Biochemist: The target is phosphoribosyl-AMP cyclohydrolase from Geodia barretti, possibly just one domain of it, and the binder is a nanobody.

Target sequence: MKILSELKYDRDGLVAAVIQDETNNEILMVGYMNTEAIRETLNAGRVCFWSRSRQKLWIKGETSGHTQTVKSIAVDCDGDALLIKG

Starting nanobody: QVQLQESGGGLVQAGGSLRLSCAASGRGYVIFTMGWFRQAPGKEREFVAAITLIGDSTKYVDSVKGRFTISRDNSKNTVYLEMNSLKPEDTAVYYCGASVRKNVDSSGLSGYNYWGQGTQVTVSS

Here is the predicted structure of the unmutated complex.
């Protein structure tokens, strides 16, 4: 995927992901994603983060069923963060 | 933002073939779907074909099924429309569209956020 090669990952292979409400642009959450988390987010259409402390993927609300869906994904102008509308 | 450039149009005799290309460039958005639409003089722009860039889904208007094939090269953010067995009624300006929103109706104009300037296809009898 072209987006994966265009991002500027940090030294741990992560980018910040800012999740915003589609209707009012309020920030709902900020988290981090590696390439695997970005692939999962794109393929499943729901936000998937990388947990540094647990060294694995996680989906907020997966157990409760209240996951954050993806409506659109933008890259900030510097290429070092994702802006995800849900 | 996203910029789209169509190419490959031209004049061809009925029964002939053409291949259209649409290259997407620029930054800022993930493109989920690209599609081809066409507009004959005096008519509304109508859906021809669409393909998802994430996932493996294609859609065609019935009048081109079996004659046209949409394909993609994600390494180049480019889609192609192979048009075979062309008919005079295929004559139109062909427009490429891109959608940056997930789960929109790929056959509807309102689902597309960016458009190219079009390429003329003329099929003589």

Where is the site?

Structural biologist: It covers the target's strand from Lys71 to Val75 and the nearby helical residues Ile3 and Leu42. The nanobody's Gly28, Val30 and Lys102 form backbone hydrogen bonds with that strand, while Tyr29, Phe32 and Ile54 make nonpolar contacts across the site. Numbering runs sequentially along each chain, not by an antibody scheme. All structures and outcomes here are computed predictions, not experimental measurements.

Biochemist: Each round mutates the best nanobody so far, the parent, and is compared with it. What do D56G and S99A do?

Structural biologist: Neither Asp56 in CDR2 nor Ser99 in CDR3 has a lasting contact with the target. Predicted binding is improved, and this becomes the parent. The new residues make no lasting contact either, so the interface doesn't explain the gain.

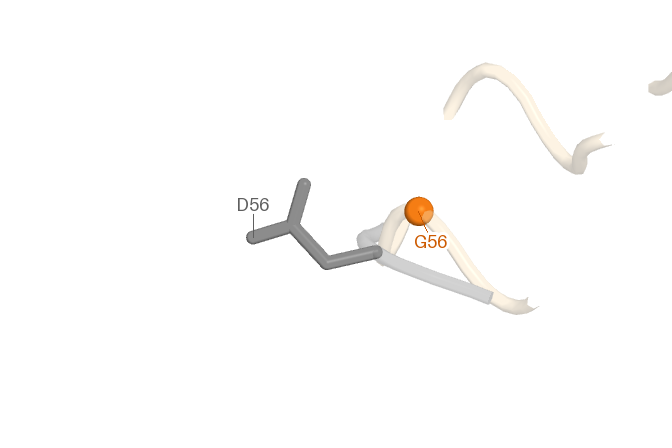
Close-up of D56G, with no target residue near enough to draw; in the close-ups, old side chains are gray, new ones orange and target residues blue. Dashes in these pictures mark polar contacts in a single prediction; the description keeps to bonds found in a majority of the models.

Biochemist: What about G28R with I54Q?

Structural biologist: Gly28 in CDR1 bonds to the backbone of the target's Val75, and Ile54 in CDR2 rests against its Met1, Leu42 and Asn43. The pair is expected to hurt, so the parent stays. Arg28 adds a hydrogen bond to the Val75 backbone, but Gln54 loses Asn43. A polar amide may suit that largely greasy patch poorly, though either mutation could be responsible.

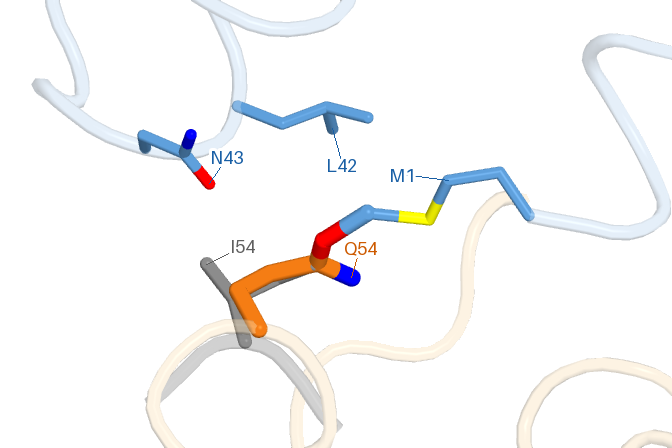
I54Q beside the target's Met1, Leu42 and Asn43.

Biochemist: And G28D with K102I?

Structural biologist: Gly28 has its Val75 bond, while Lys102 in CDR3 lies against the target's Gly45 and bonds to its Lys71 backbone. Predicted binding is reduced. Both backbone bonds survive, but Ile102 trades Gly45 for contact with Lys71. The binder's Phe32 gains the target's Leu42, and its Asn77 loses the target's Lys2. Isoleucine may lack the reach, or the new negative charge may be unwelcome.

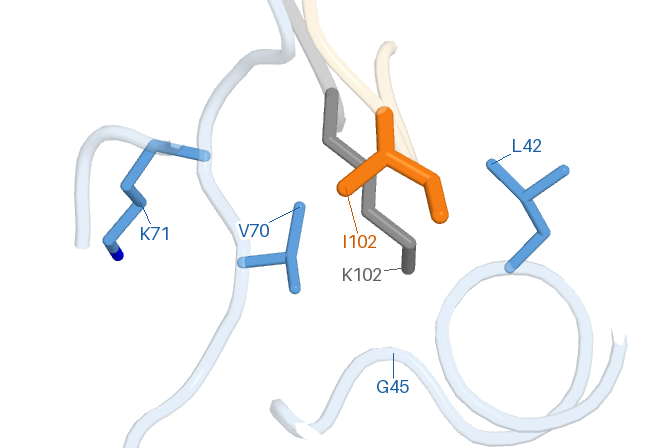
K102I with the target's Leu42, Gly45, Val70 and Lys71.

Biochemist: What happens with K102Y alone?

Structural biologist: It replaces that same lysine lying against Gly45. Predicted binding is essentially unchanged, and the parent stands. Tyr102 keeps the backbone bond, touches the target's Gly45, Val70 and Lys71, and hydrogen-bonds to the Gly45 backbone; Phe32 again gains Leu42. A positive charge seems dispensable here if the side chain reaches Gly45, and extra contacts needn't bring a gain.

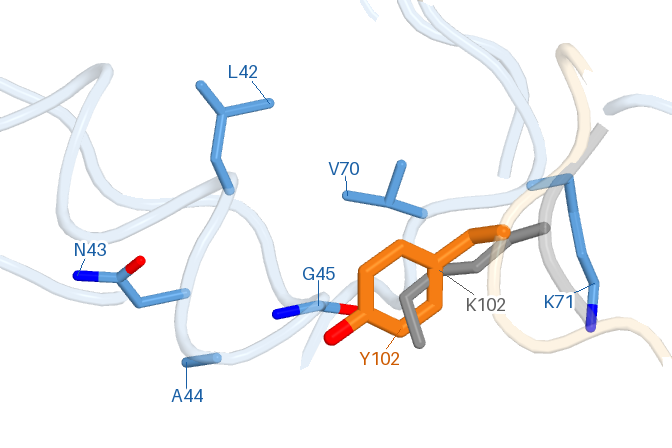
K102Y with target residues Leu42 through Gly45, Val70 and Lys71.

Biochemist: How do R101L and K102Q fare?

Structural biologist: Arg101 in CDR3 forms a salt bridge with the target's Glu22, and Lys102 touches Gly45. Together the mutations reduce predicted binding. Leu101 leans on the target's Lys71 but cannot pair with an acid, and Gln102 keeps only its backbone bond. Either loss could account for the drop.

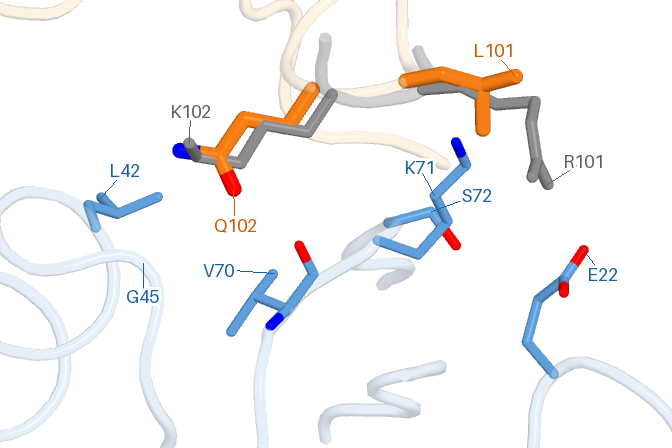
R101L and K102Q near the target's Glu22, Gly45, Lys71 and Ser72.

Biochemist: What about G28N with R101Y?

Structural biologist: The old residues supply the Val75 backbone bond and the Glu22 salt bridge. This is expected to hurt badly. The variant can't be placed reliably on the target, so I can't describe new contacts. Losing the charge pair is a plausible cause, but Asn28 may contribute.

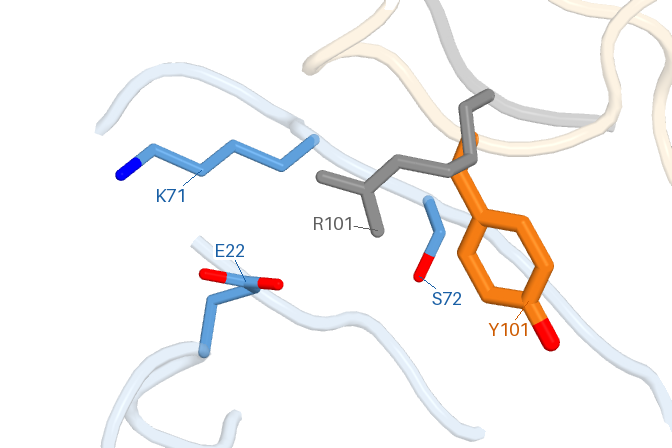
R101Y with the target's Glu22, Lys71 and Ser72.

Biochemist: And G55S?

Structural biologist: Gly55 in CDR2 has no persistent target contact. Predicted binding stays about level, so the mutation isn't kept. Ser55 makes no persistent contact either, although Phe32 picks up the target's Leu42. There seems to be room for a small side chain, with little for it to do.

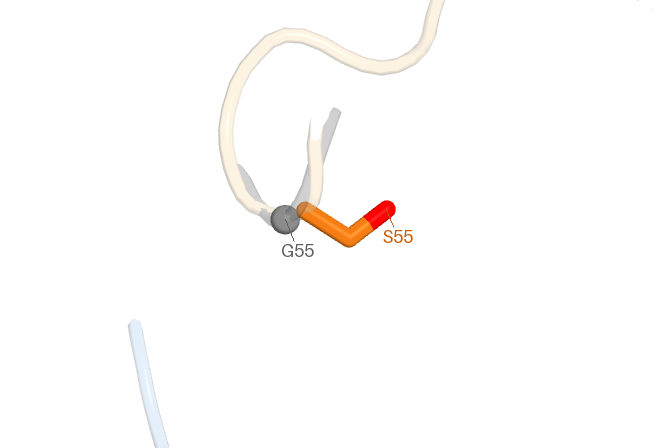
G55S, with no target residue near enough to draw.

Biochemist: What does V100H do?

Structural biologist: Val100 in CDR3 only grazes the target's Lys71 and Ser72. The mutation is expected to help, and it enters the parent. His100 brushes the same residues just as lightly, so the contacts offer no explanation. An effect on the loop's shape is possible.

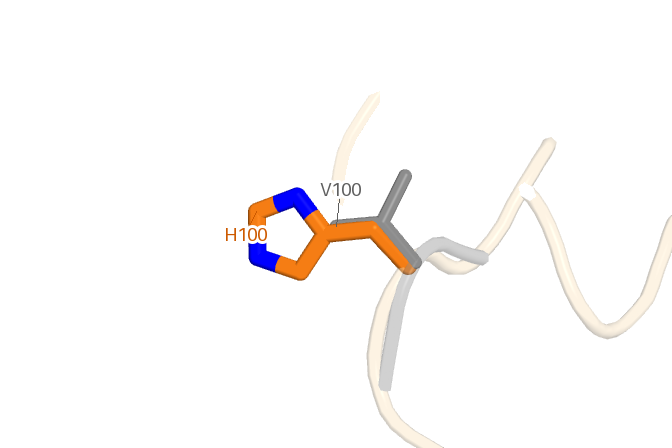
V100H, with no target residue close enough to be shown.

Biochemist: Then T52N with K102R?

Structural biologist: Thr52 in CDR2 has no regular partner on the target, and in this parent Lys102 touches the target's Lys71 and bonds to its backbone. Predicted binding is improved, and both are carried forward. Asn52 still has no partner. Arg102 keeps the backbone bond, reaches Gly45, and adds hydrogen bonds to the Gly45 and Val70 backbones. Its guanidinium group suits backbone carbonyls, which may explain the gain, though the two mutations aren't separated.

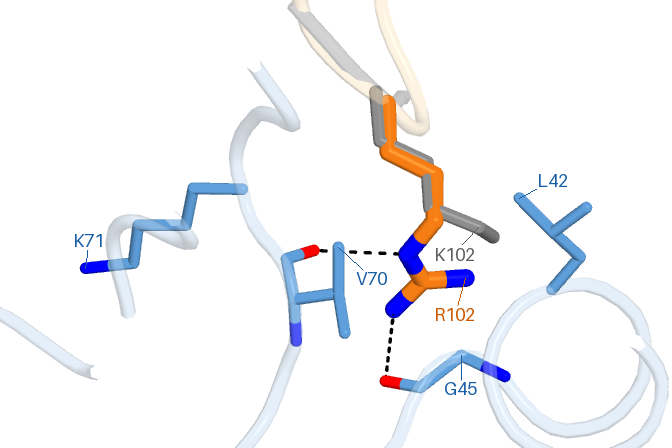
K102R with the target's Leu42, Gly45, Val70 and Lys71.

Biochemist: What about H100V with R102L?

Structural biologist: His100 skims the target's Lys71 and Ser72, and Arg102 has those bonds to Gly45, Val70 and Lys71. Predicted binding is sharply reduced. Val100 is equally peripheral, while Leu102 keeps the Lys71 bond and touches Val70 but misses Gly45. Leucine's side chain can't donate hydrogen bonds, and the pair also undoes the favorable V100H, so both probably cost something.

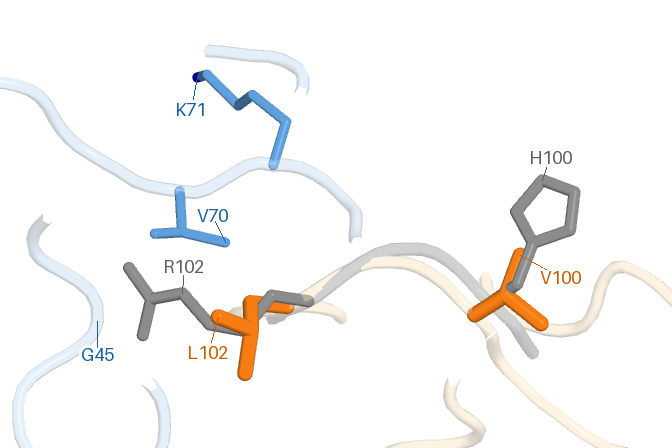
H100V and R102L near the target's Gly45, Val70 and Lys71.

Biochemist: How about R27L with G28Q?

Structural biologist: Arg27 in CDR1 is at the fringe of the target's Ile3 and Cys77, and Gly28 bonds to Val75. These are expected to help, and the variant becomes the parent. Leu27 lightly touches Ile3, Gln28 preserves the backbone bond, and the binder's Tyr29 gains the target's Ser72. The loop may settle better along the strand, though this round can't say which mutation matters.

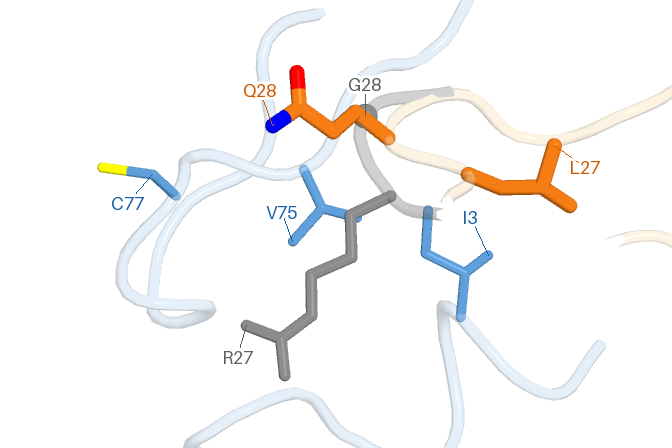
R27L and G28Q beside the target's Ile3, Val75 and Cys77.

Biochemist: What does the reversion L27R show?

Structural biologist: Leu27 has only that light touch on the target's Ile3. With arginine back, predicted binding is reduced, so leucine stays. Arg27 forms a salt bridge with the target's Glu6, yet Tyr29 loses Ser72. Leucine itself therefore contributes, perhaps through how it seats CDR1, and a new salt bridge is no guarantee of improvement.

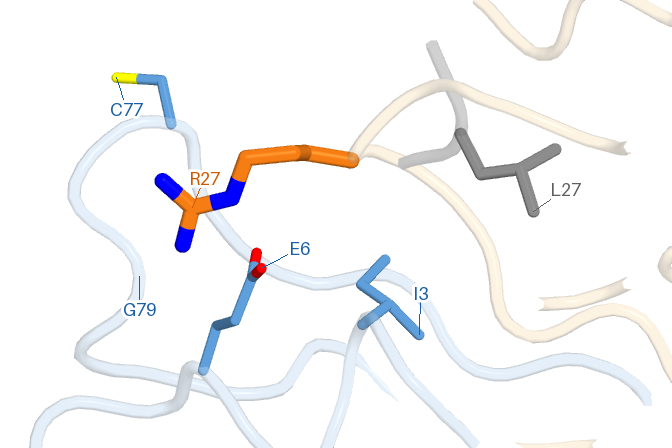
L27R with the target's Ile3, Glu6, Cys77 and Gly79.

Biochemist: And L27P with R102V?

Structural biologist: Leu27 grazes the target's Ile3. In this parent, Arg102 lies along its Gly45, Val70 and Lys71, with the backbone bond to Lys71. The combination is expected to hurt greatly. Pro27 still grazes Ile3, but Val102 retains only Lys71. Valine is probably too short to span the site, and proline may also distort CDR1.

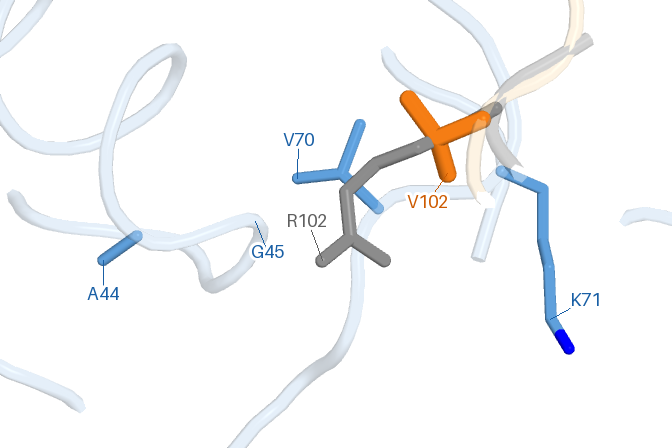
R102V with the target's Ala44, Gly45, Val70 and Lys71.

Biochemist: What happens with F32L and R101H?

Structural biologist: Phe32 in CDR1 sits against the target's Leu42 and Ile73, and Arg101 pairs with its Glu22. Predicted binding is much reduced. Leu32 just skims Lys71 and Ser72, as does His101, which also grazes Glu22 without a salt bridge. Firmer contact between Leu27 and the target's Ile3 doesn't compensate. Leucine probably can't fill the ring's space, and histidine is shorter than arginine and mostly uncharged, but their shares are unknown.

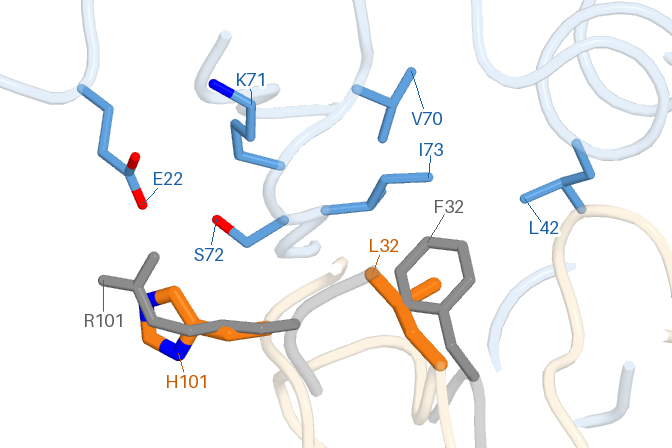
F32L and R101H near the target's Glu22, Leu42, Lys71, Ser72 and Ile73.

Biochemist: What about H100V with R102G?

Structural biologist: His100 sits at the edge of the target's Lys71 and Ser72, while Arg102 spans Gly45, Val70 and Lys71. Here predicted binding is reduced by a wide margin. Val100 stays at the edge, and Gly102 keeps only the backbone bond. Leu27 closes on Ile3, but Tyr29 loses Ser72 and Phe32 loses Leu42. Removing the long side chain may loosen the whole interface, although losing His100 probably matters too.

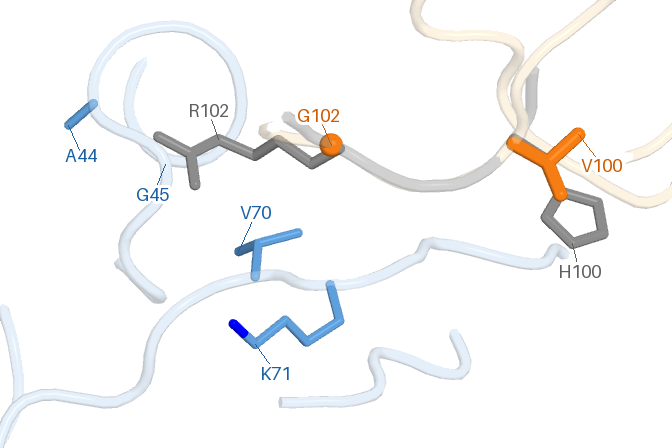
H100V and R102G with the target's Ala44, Gly45, Val70 and Lys71.

Biochemist: And I31F?

Structural biologist: Ile31 in CDR1 makes only glancing contact with the target's Met1. The mutation is expected to hurt severely. Phe31 finds no stable contact, and its neighbors suffer: Tyr29 loses the target's Ser72 and Val30 loses Met1. I infer that isoleucine supports the loop's shape in a way the bulkier ring cannot.

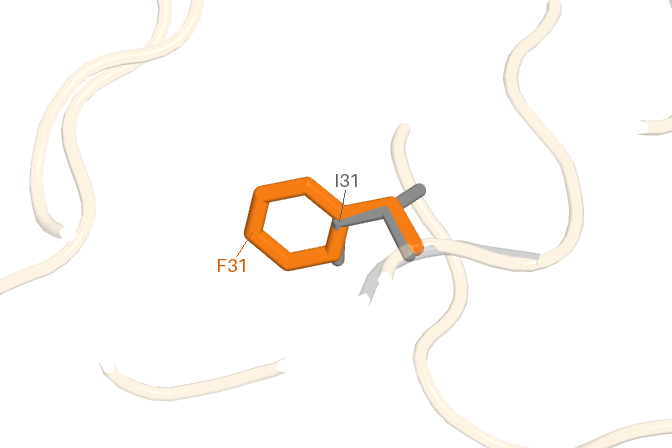
I31F, with no target residue within drawing range.

Biochemist: What does L27P do by itself?

Structural biologist: Leu27 again starts out brushing the target's Ile3. Predicted binding is reduced, though less than when R102V accompanies it, suggesting that Val102 carries its own cost. Pro27 still brushes Ile3, but Tyr29 loses Ser72, as it does with Arg27. Being nonpolar apparently isn't enough; leucine may give the loop a better shape.

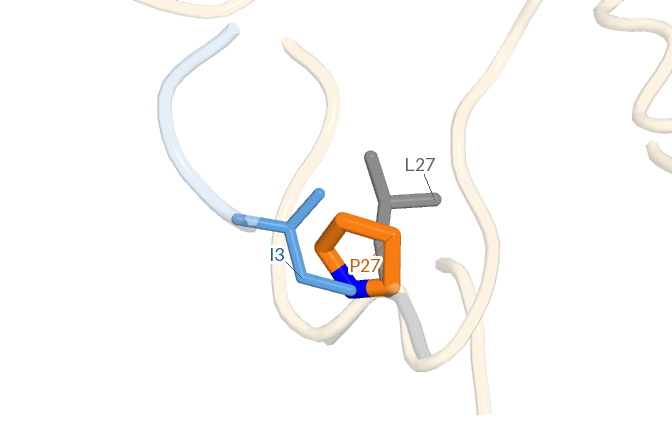
L27P beside the target's Ile3.

Biochemist: How do Y29I and I54T fare?

Structural biologist: Tyr29 lies over the target's Ser72 and Ala74, and Ile54 against its Met1 and Leu42. Predicted binding is greatly reduced. No trustworthy arrangement of the complex emerges, so the new contacts are unknown. Both side chains shrink, which could strip nonpolar surface from two parts of the interface, but neither can be singled out.

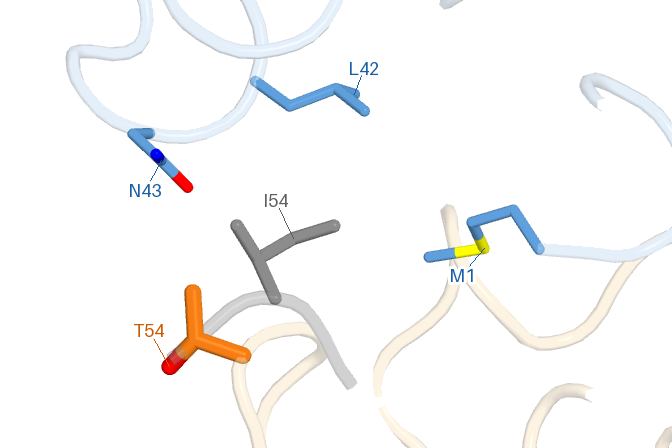
I54T, laid onto the parent's pose, with the target's Met1, Leu42 and Asn43.

Biochemist: Which design comes out best overall?

Structural biologist: The one carrying R27L, G28Q, T52N, D56G, S99A, V100H and K102R. Its predicted binding is greatly improved over the start, and its interface is modelled with confidence.

Final nanobody: QVQLQESGGGLVQAGGSLRLSCAASGLQYVIFTMGWFRQAPGKEREFVAAINLIGGSTKYVDSVKGRFTISRDNSKNTVYLEMNSLKPEDTAVYYCGAAHRRNVDSSGLSGYNYWGQGTQVTVSS

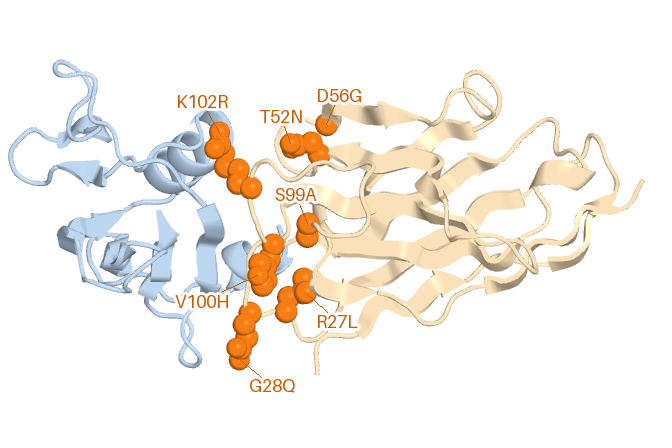
The whole final complex, with the target pale blue, the binder pale orange and side chains that differ from the start as orange spheres.

Biochemist: So what does this target want from a binder?

Structural biologist: The predictions favor backbone pairing along its strand, from the binder's Gln28 to Val75, Val30 to Ile73 and Arg102 to Lys71. Around that, they favor nonpolar and aromatic side chains: Tyr29 over the target's Ser72 and Ala74, Val30 against Met1, Leu4 and Ile73, Phe32 against Leu42 and Ile73, and Ile54 against Met1 and Leu42. In CDR3, they favor Arg101 for the salt bridge to Glu22, and a long, hydrogen-bonding side chain at 102 that reaches Gly45, as arginine does. The binder's Leu27, Ile31 and His100 are favored too, despite scant contact.

The changes to avoid are arginine or proline at 27, phenylalanine at 31, and short or purely aliphatic residues at 102. Losing the charge at 101, or shrinking or adding polarity at 29, 32 or 54, also looks costly. The evidence at those positions and at 102 comes mostly from paired mutations, so it is less certain.